# Mutating a minibinder against a spider Pif1-like 2B domain

The target is the DNA helicase Pif1-like 2B domain-containing protein from Araneus ventricosus.

Target sequence: MIPATLIEYRSFDTVVDADEAVNLPPEFLKSLDRAALPTHRLTLKTGCPIILLRNLYPTKLCNGTRLYVRKTLSIVIETTILTGKGKGETVVIPQIPLMPMDLPFNFKRLQLLVRLAFPITINKS

Starting binder sequence: ESALERLVKLVEKYKDEMAEILRELGYDPDSPEIRKVIKKYIKKIKDFIRKNRKEFAGKLIPIRIIIPIGKDENGNPLAAIFINIAVYVNQ

Structure prediction before any mutation:
């Protein structure tokens, strides 16, 4: 029983320094693939285990907290906390701006600050 | 259909309505007219949450609305108006 629908959450990226905007085209920003940076195109479905990439609400929603996706809505996800003090609680998570600190340029990515806990099945053949 | 699902649908509708009005008014976020429109829609969203308080009790309901302004040659937005709503409903 796998849901027929995958839901894609696209990030909204903005360049912080106007002087850099000419050299940082949106297509380049969208293509960035780094472990601590939430992806531009984040595909989720109900039932996916996910991992927080940042502290959102201390003590229950910290970097590394595991969550279970309950509902994929257009502007938020509804999740259940799987680990830690908040275990079993349902929380609503919106897209949140993130400015990566480890790049030679500055931009903000508005996205769900999560990653999949394991890759979606690679059994494509 | 849950109250959260109904709220999200309402927010998407209001986002579209606001985007049309703001386009007609010129997207100046400092304009008193635009601020009044935004405040009106924020109130409508908060009113929906309060009318459904039993279903939202004890939860923080964060809603973020993004209204894109303009597009480049590839269809990417040039700027955006951000509207942030966070409502905590007492139990």
């Amino acid at each position: 029983m796998i849901p027929a629908t995958l839901i894609e959450y696209r990030s909204f990226d903005t360049v912080v320094d106007a002087d850099e905007a000419v050299n940082l085209p949106p297509e380049f920003l969208k293509s960035l693939d780094r472990a601590a940076l939430p992806t531009h195109r984040l595909t989720l479905k109900t039932g996916c285990p996910i991992i927080l990439l940042r502290n959102l609400y201390p003590t229950k929603l910290c970097n590394g907290t595991r969550l279970y996706v309950r509902k994929t809505l257009s502007i938020v996800i509804e999740t259940t906390i799987l680990t830690g003090k908040g275990k079993g609680e349902t929380v609503v998570i919106p897209q949140i701006p993130l400015m990566p600190m480890d790049l030679p340029f500055n931009f903000k990515r508005l996205q769900l600050l999560v990653r999949l806990a394991f890759p979606i099945t690679i059994n494509k053949s | 259909e849950s109250a959260l699902e109904r709220l999200v649908k309402l927010v998407e509708k209001y986002k579209d309505e606001m985007a049309e009005i703001l386009r007609e008014l010129g997207y100046d976020p400092d304009s008193p007219e635009i601020r009044k429109v935004i405040k009106k829609y924020i109130k409508k969203i908060k009113d929906f949450i309060r009318k459904n308080r039993k279903e939202f009790a004890g939860k923080l309901i964060p809603i973020r609305i993004i209204i894109p302004i303009g597009k480049d040659e590839n269809g990417n937005p040039l700027a955006a108006i951000f509207i942030n709503i966070a409502v905590y409903v007492n139990q």

Every structure here is a prediction, and every statement about binding is inferred from those predictions, with nothing measured.

## Step 1: Glu5→Arg/Arg64→Trp/Asn76→Ser

With Glu5→Arg/Arg64→Trp/Asn76→Ser, predicted binding is weaker, so the starting design remains the template. In the template, Glu5 on the binder's first helix rests against target Leu73, and Arg64 on its first strand hydrogen-bonds to the backbone of target Gln95. The binder's loop residue Asn76 touches target Pro26 and hydrogen-bonds to target Lys30.

The variant has no reliable docked position, so its contacts cannot be read. A rigid indole and a short serine may be unable to reproduce the old hydrogen bonds, but the charge reversal at position 5 could matter too.

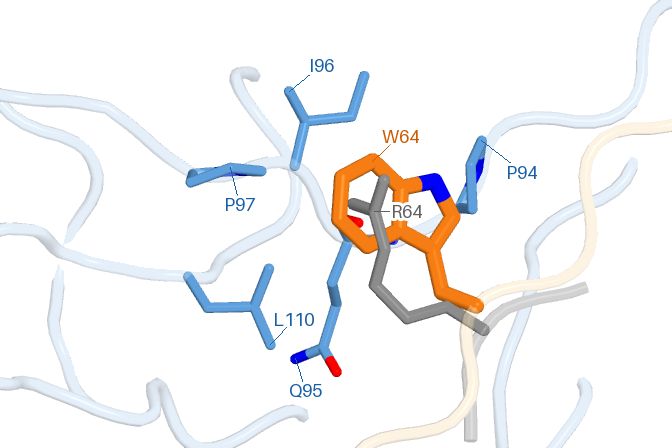
Arg64→Trp is superposed on the template's pose near target Pro94, Gln95 and Pro97, with the old side chain gray, the new one orange and target residues blue. Dashes in these pictures mark polar contacts in a single prediction; the text counts only contacts that most of the models share.

## Step 2: Pro62→Leu

Pro62→Leu is predicted to stabilize the complex, and it enters the template. Pro62, in the binder's first strand, lies against target Val92 and Pro94. Leucine keeps the Pro94 contact and makes a backbone hydrogen bond with Val92. Nearby, binder Leu60 gains a backbone hydrogen bond with target Thr90, while binder Lys59 meets Thr90 and forms a salt bridge with target Glu78.

Proline has no amide hydrogen to donate, so replacing it probably lets the binder's strand pair with the target's. That appears to outweigh the packing lost between binder Glu5, Ile63 and Asn76 and target Leu73, Ile75 and Pro26, respectively.

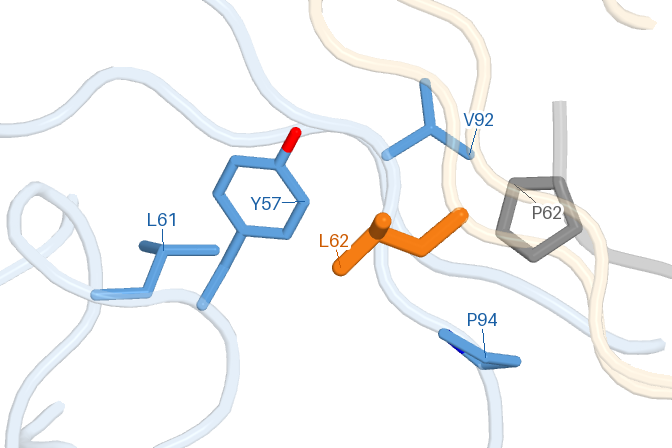
Pro62→Leu is shown with target Tyr57, Leu61, Val92 and Pro94.

## Step 3: Ile63→Leu/Arg64→Gln/Phe82→Tyr

The triple mutant Ile63→Leu/Arg64→Gln/Phe82→Tyr is predicted to bind better and becomes the template. Binder residue 63 only grazes target Pro94 before and after, with leucine also brushing target Val76. Arg64 now lies across target Pro94, Ile96 and Pro97, and the shorter, neutral glutamine keeps the prolines but gives up Ile96. On the binder's second strand, tyrosine sits against target Pro97 as phenylalanine did, preserving a favorable pairing of aromatic and proline rings. These small differences do not explain the gain or single out a mutation.

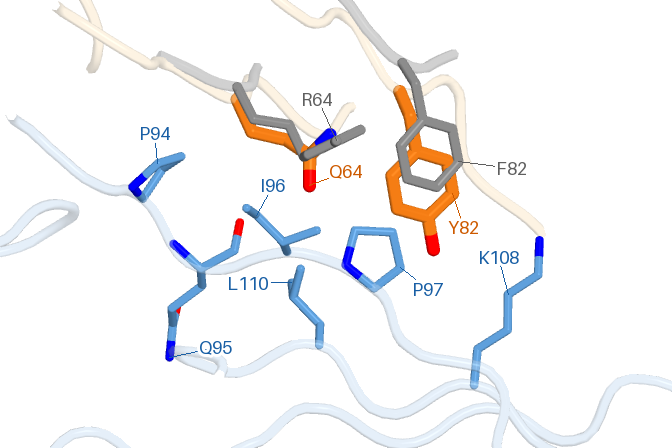
Arg64→Gln and Phe82→Tyr appear beside target Pro94, Ile96, Pro97 and Lys108.

## Step 4: Ser2→Gln/Glu5→Lys/Leu60→Ala/Pro77→Val

Ser2→Gln/Glu5→Lys/Leu60→Ala/Pro77→Val is predicted to destabilize the complex severely, and the template stays. No dependable pose emerges. In the template, binder Ser2 hydrogen-bonds to target Lys71, Glu5 is back against target Leu73, and Pro77 skims target Thr14.

Binder Leu60 is more deeply involved, packing against target Tyr57 and Val91 while its backbone pairs with target Thr90 and Val92. Alanine could still make those hydrogen bonds but would remove most of the nonpolar surface beside them. That is a plausible cause, though it is not tested alone.

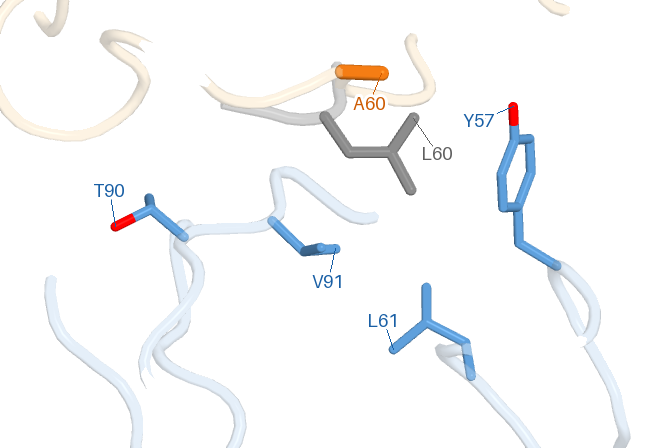
Leu60→Ala is overlaid on the template's pose among target Tyr57, Leu61, Thr90 and Val91.

## Step 5: Glu5→Arg/Lys59→Arg/Leu62→Pro/Tyr82→Arg

Predicted binding is far weaker for Glu5→Arg/Lys59→Arg/Leu62→Pro/Tyr82→Arg, which is dropped. The variant cannot be placed with confidence. Restoring proline removes the amide hydrogen at binder position 62, which probably undoes the pairing with target Val92. Arg59 could in principle keep the salt bridge to target Glu78, but the other arginines replace the ring against target Pro97 and reverse the charge beside target Leu73, so proline need not be the whole story.

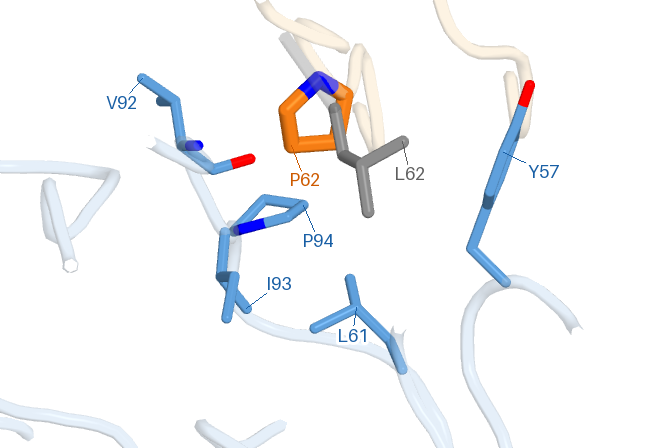
Leu62→Pro is laid onto the template's pose next to target Tyr57, Val92 and Pro94.

## Step 6: Gly58→Leu/Ile61→Met/Tyr82→Gly

The combination Gly58→Leu/Ile61→Met/Tyr82→Gly is predicted to bind much worse, leaving the template unchanged. Before mutation, binder Gly58 just reaches target Thr90, Ile61 leans on target Val92, and Tyr82 covers target Pro97. Afterwards there is no trustworthy pose. Leucine adds bulk where there was no side chain, methionine replaces a β-branched residue well suited to a strand, and glycine removes the ring and may loosen the binder's second strand. Any of these could contribute.

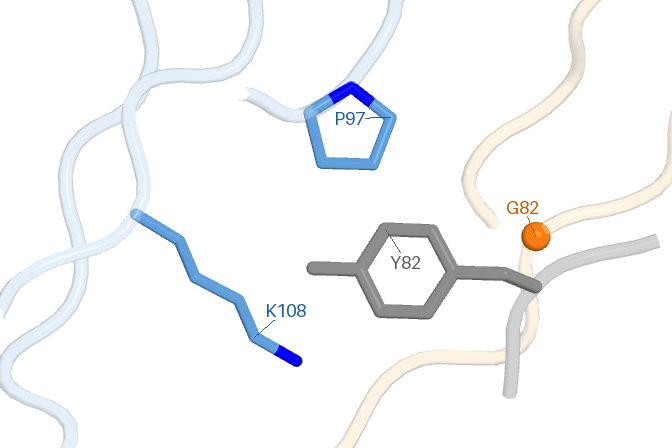
Tyr82→Gly is superposed on the template's pose by target Pro97 and Lys108.

## Step 7: Leu25→Ala

Leu25→Ala leaves predicted binding essentially unchanged, and the template keeps its leucine. Neither side chain at this position in the binder's first helix makes a persistent contact with the target, which probably explains why trimming it matters so little.

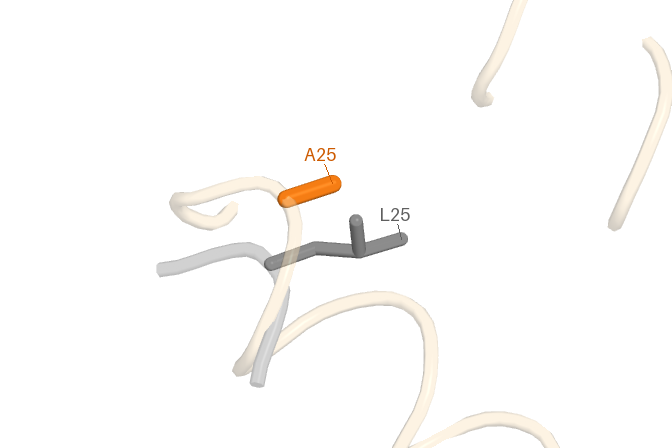
Leu25→Ala is shown with no target residue near enough to be drawn.

## Step 8: Leu62→Ser/Gln64→His/Asn76→Ser/Tyr82→Arg

A large destabilization is predicted for Leu62→Ser/Gln64→His/Asn76→Ser/Tyr82→Arg, and it is not kept. Much of the interface survives. Binder Ser62 retains leucine's backbone bond to target Val92 and its contacts with target Tyr57 and Pro94, even adding a hydrogen bond to Tyr57. His64 touches target Pro94 and Pro97 as glutamine did, and Ser76 loses only a marginal contact with target Pro26.

Binder Arg82, however, gives up tyrosine's packing on target Pro97 and brings a positive charge close to target Lys108. Repulsion there, together with less nonpolar surface at position 62, is a reasonable explanation.

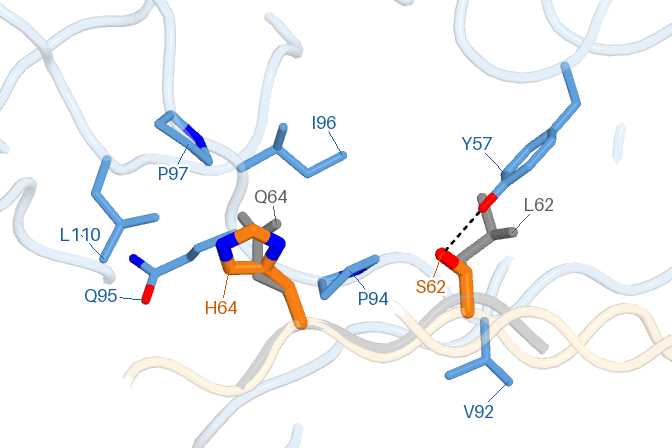
Leu62→Ser and Gln64→His are drawn with target Tyr57, Val92, Pro94 and Pro97.

## Step 9: Ile21→Glu/Lys59→His/Pro68→Val

Ile21→Glu/Lys59→His/Pro68→Val gives stronger predicted binding, and all three mutations pass into the template. Binder position 21 has no steady target contact either way. His59 stays against target Thr90 but lacks lysine's salt bridge to target Glu78, so that bridge is evidently dispensable here. Val68, in the binder's first strand, reaches target Phe12, where proline made no lasting contact. The added hydrophobic packing and valine's preference for strands may both help, although the mutation is not isolated.

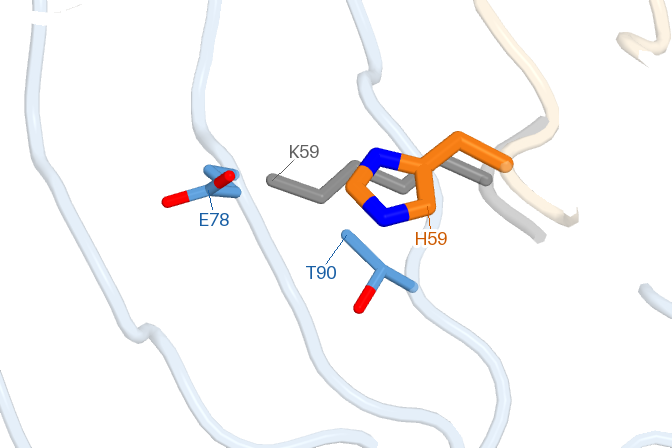
Lys59→His is shown beside target Glu78 and Thr90.

## Step 10: Gln64→Arg/Val68→Pro/Ala80→Val

The design carrying Gln64→Arg/Val68→Pro/Ala80→Val is predicted to bind worse, so the template holds. Binder Arg64 keeps glutamine's contacts with target Pro94 and Pro97, adds target Ile96 and hydrogen-bonds to the backbone of target Gln95. Meanwhile Pro68 loses valine's packing on target Phe12, and Val80 loses alanine's faint touch on the same ring. Binder Tyr82 also loses a contact it has by now made with target Lys108. These losses seem to cost more than arginine recovers.

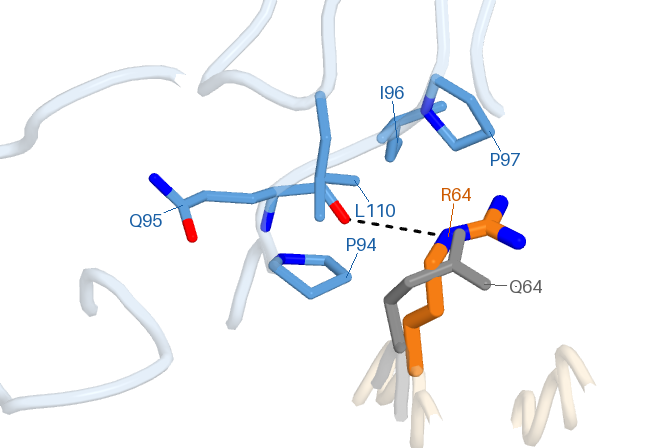
Gln64→Arg appears alongside target Pro94, Gln95, Ile96 and Pro97.

## Step 11: Arg50→Lys/Ile66→Gln/Asn76→Ile/Ala79→Lys

Arg50→Lys/Ile66→Gln/Asn76→Ile/Ala79→Lys is predicted to stabilize the complex and is carried forward as the template. Binder positions 50, in the second helix, and 79, in the second strand, have no steady target contact before or after. Gln66 keeps isoleucine's contact with target Leu110 but not with target Phe12, and binder Ser2 loses its hydrogen bond to target Lys71.

Binder Ile76 meets target Pro26 as asparagine did, and a nonpolar side chain may suit that ring better. Still, the contacts mostly show losses and do not account for the improvement.

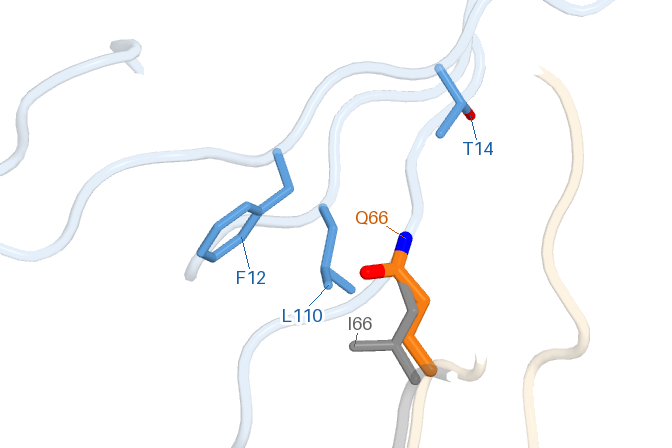
Ile66→Gln is shown with target Phe12, Thr14 and Leu110.

## Step 12: Glu12→Ala/Leu62→Ile/Leu63→Glu/Leu78→Asn

For Glu12→Ala/Leu62→Ile/Leu63→Glu/Leu78→Asn, predicted binding is much weaker, and the template is retained. The binder shifts on the target. Ala12 loses glutamate's hydrogen bond to target Ser74 and its packing on target Ile75. Ile62 keeps the backbone bond to target Val92 but trades target Pro94 for Leu56, Tyr57, Leu61 and Val91. Glu63 presses on Pro94, which leucine only grazed, and Asn78 leaves target Ala18 to brush target Met101.

Binder Leu4, Val8 and Val11 lose target Glu78, Leu73 and Ile75, respectively. Val8 moves to target Pro94, and binder His59 picks up target Glu78 and Val92. The new contacts apparently do not compensate for displacing the first helix.

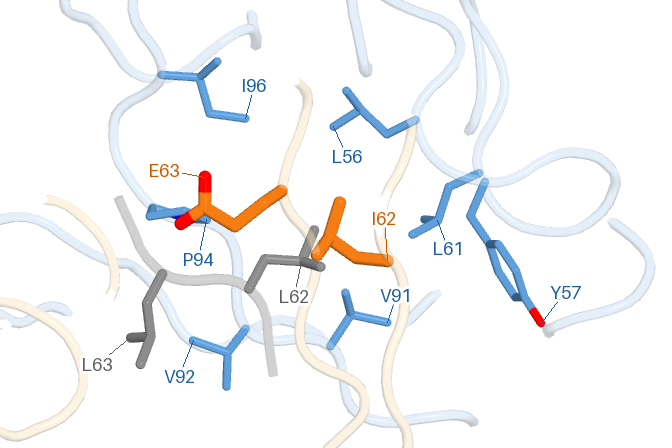
Leu62→Ile and Leu63→Glu are drawn near target Leu56, Tyr57, Val92 and Pro94.

## Step 13: Leu62→Gly/Leu78→Asp/Tyr82→Leu

Leu62→Gly/Leu78→Asp/Tyr82→Leu is predicted to bind far worse and is discarded. The model finds no convincing placement. Glycine removes the binder side chain lying on target Pro94 and makes the pairing strand more flexible. Aspartate puts a charge where leucine met target Ala18, and Leu82 lacks the ring that lay against target Pro97 and Lys108. Weakening these separate patches together may simply be too much.

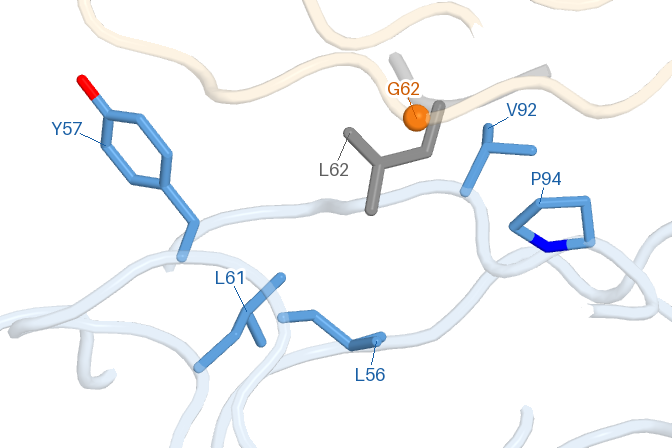
Leu62→Gly is shown among target Leu56, Tyr57, Val92 and Pro94.

## Step 14: Leu62→Lys/Gln64→Arg/Leu78→Asp/Tyr82→Phe

The complex is predicted to be greatly destabilized by Leu62→Lys/Gln64→Arg/Leu78→Asp/Tyr82→Phe, so the template stands. The pose is again unresolved. Binder Arg64, which here replaces glutamine along target Pro94, Gln95 and Pro97, was tolerated in earlier templates, as was Phe82. Suspicion therefore falls more on Lys62 and Asp78, which introduce charges where leucines packed against target Pro94 and Ala18, though neither is tested separately.

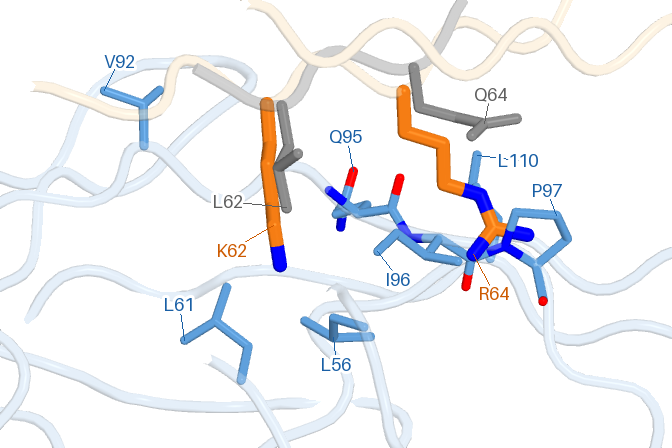
Leu62→Lys and Gln64→Arg are overlaid on the template's pose near target Leu56, Val92, Gln95 and Pro97.

## Step 15: Leu4→Phe/Glu5→Ala/Glu12→Arg/Gln64→Ser

With Leu4→Phe/Glu5→Ala/Glu12→Arg/Gln64→Ser, the binder is predicted to bind much worse, and the template is unchanged. There is no reliable pose to inspect. Binder Leu4 normally fits against target Leu73, Glu78 and Val92, where phenylalanine may be too bulky. Ala5 offers less surface to target Leu73, Arg12 replaces the carboxylate suited to bonding with target Ser74, and Ser64 may be too short to span target Pro94 to Pro97. Most of these changes fall on the first helix, hinting that its fit matters.

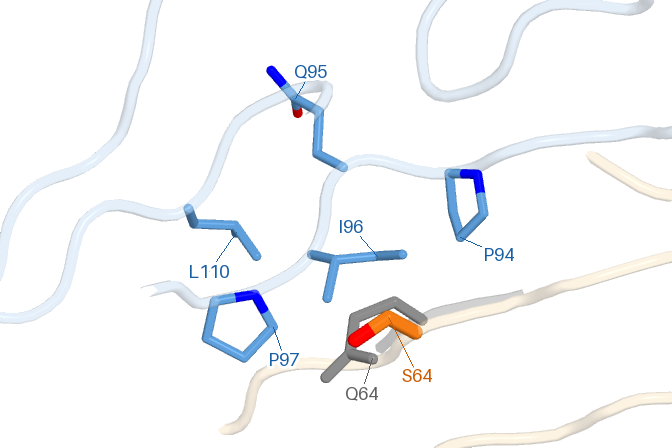
Gln64→Ser appears with target Pro94, Gln95, Ile96 and Pro97.

## Step 16: Leu62→Asn

Leu62→Asn weakens predicted binding, and leucine stays in the template. Asparagine preserves both the backbone bond to target Val92 and the contact with target Pro94, and binder Asp72 even gains a contact with target Ala21. The contacts alone thus do not explain the decline. Because this mutation stands alone, it suggests that position 62 needs more than a free backbone amide: a polar side chain probably fits these nonpolar surroundings less well, and asparagine is also a poorer strand former.

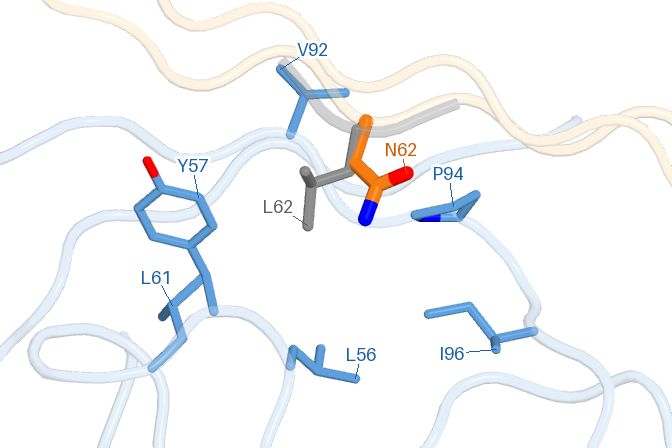
Leu62→Asn is shown beside target Tyr57, Leu61, Val92 and Pro94.

## Step 17: His59→Arg/Leu60→Pro/Gln64→Arg

Predicted binding falls sharply with His59→Arg/Leu60→Pro/Gln64→Arg, which is not adopted. The variant has no well-defined pose. The arginines replace binder residues lying against target Thr90 and the target's Pro94 to Pro97 stretch. Proline is the likeliest culprit, since binder Leu60 pairs through its backbone with target Thr90 and Val92 and packs on target Tyr57 and Val91. Losing its amide hydrogen and side chain could disrupt both roles at once.

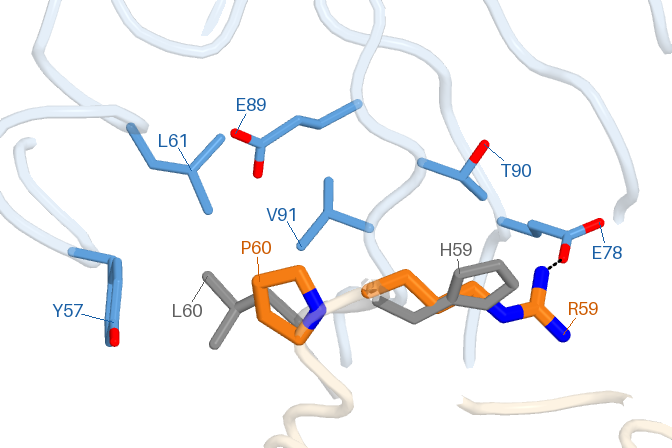
His59→Arg and Leu60→Pro are laid onto the template's pose near target Tyr57, Glu78, Thr90 and Val91.

## The resulting design

The best design overall is the template from step 11, which accumulates the mutations of steps 2, 3, 9 and 11. It is predicted to bind far better than the starting design, with a confidently modelled interface.

Final binder sequence: ESALERLVKLVEKYKDEMAEELRELGYDPDSPEIRKVIKKYIKKIKDFIKKNRKEFAGHLILLQIQIVIGKDENGIPLKAIYINIAVYVNQ

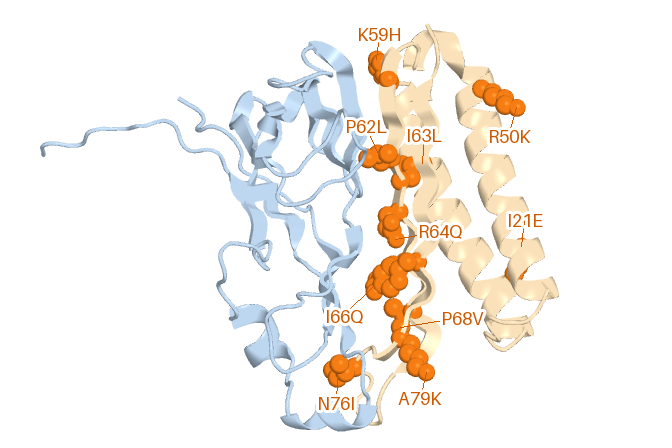
The whole final complex shows the target in pale blue and the binder in pale orange, with side chains that differ from the start as orange spheres.

## What this target wants from a binder

The predictions favor a binder strand that pairs with target Thr90 and Val92 through the backbone of binder positions 60 and 62. Leucine is the favored residue at both, packing on target Tyr57 and Val91 from position 60 and on Pro94 from position 62. The evidence is firmest at 62, where leucine beats both proline and asparagine in single mutations. Binder His59 and Ile61 support the pairing, and Gln64 and Gln66 extend the contact along target Pro94 to Pro97 and onto Leu110.

On the first helix, the favored design presents aliphatic Leu4, Val8 and Val11 to the patch around target Leu73 and Ile75, with Glu5 against Leu73 and Glu12 hydrogen-bonded to target Ser74. Elsewhere it has an aromatic ring at binder position 82 against target Pro97 and Lys108, and nonpolar Ile76 and Leu78 against target Pro26 and Ala18. These preferences are less certain because they rest on combined mutations.

The predictions argue against proline in the pairing segment, small or polar replacements for binder Leu60, Leu62 and Leu78, and a positive charge near target Lys108. They also suggest that an extra hydrogen bond or salt bridge is seldom worth sacrificing strand pairing or nonpolar packing.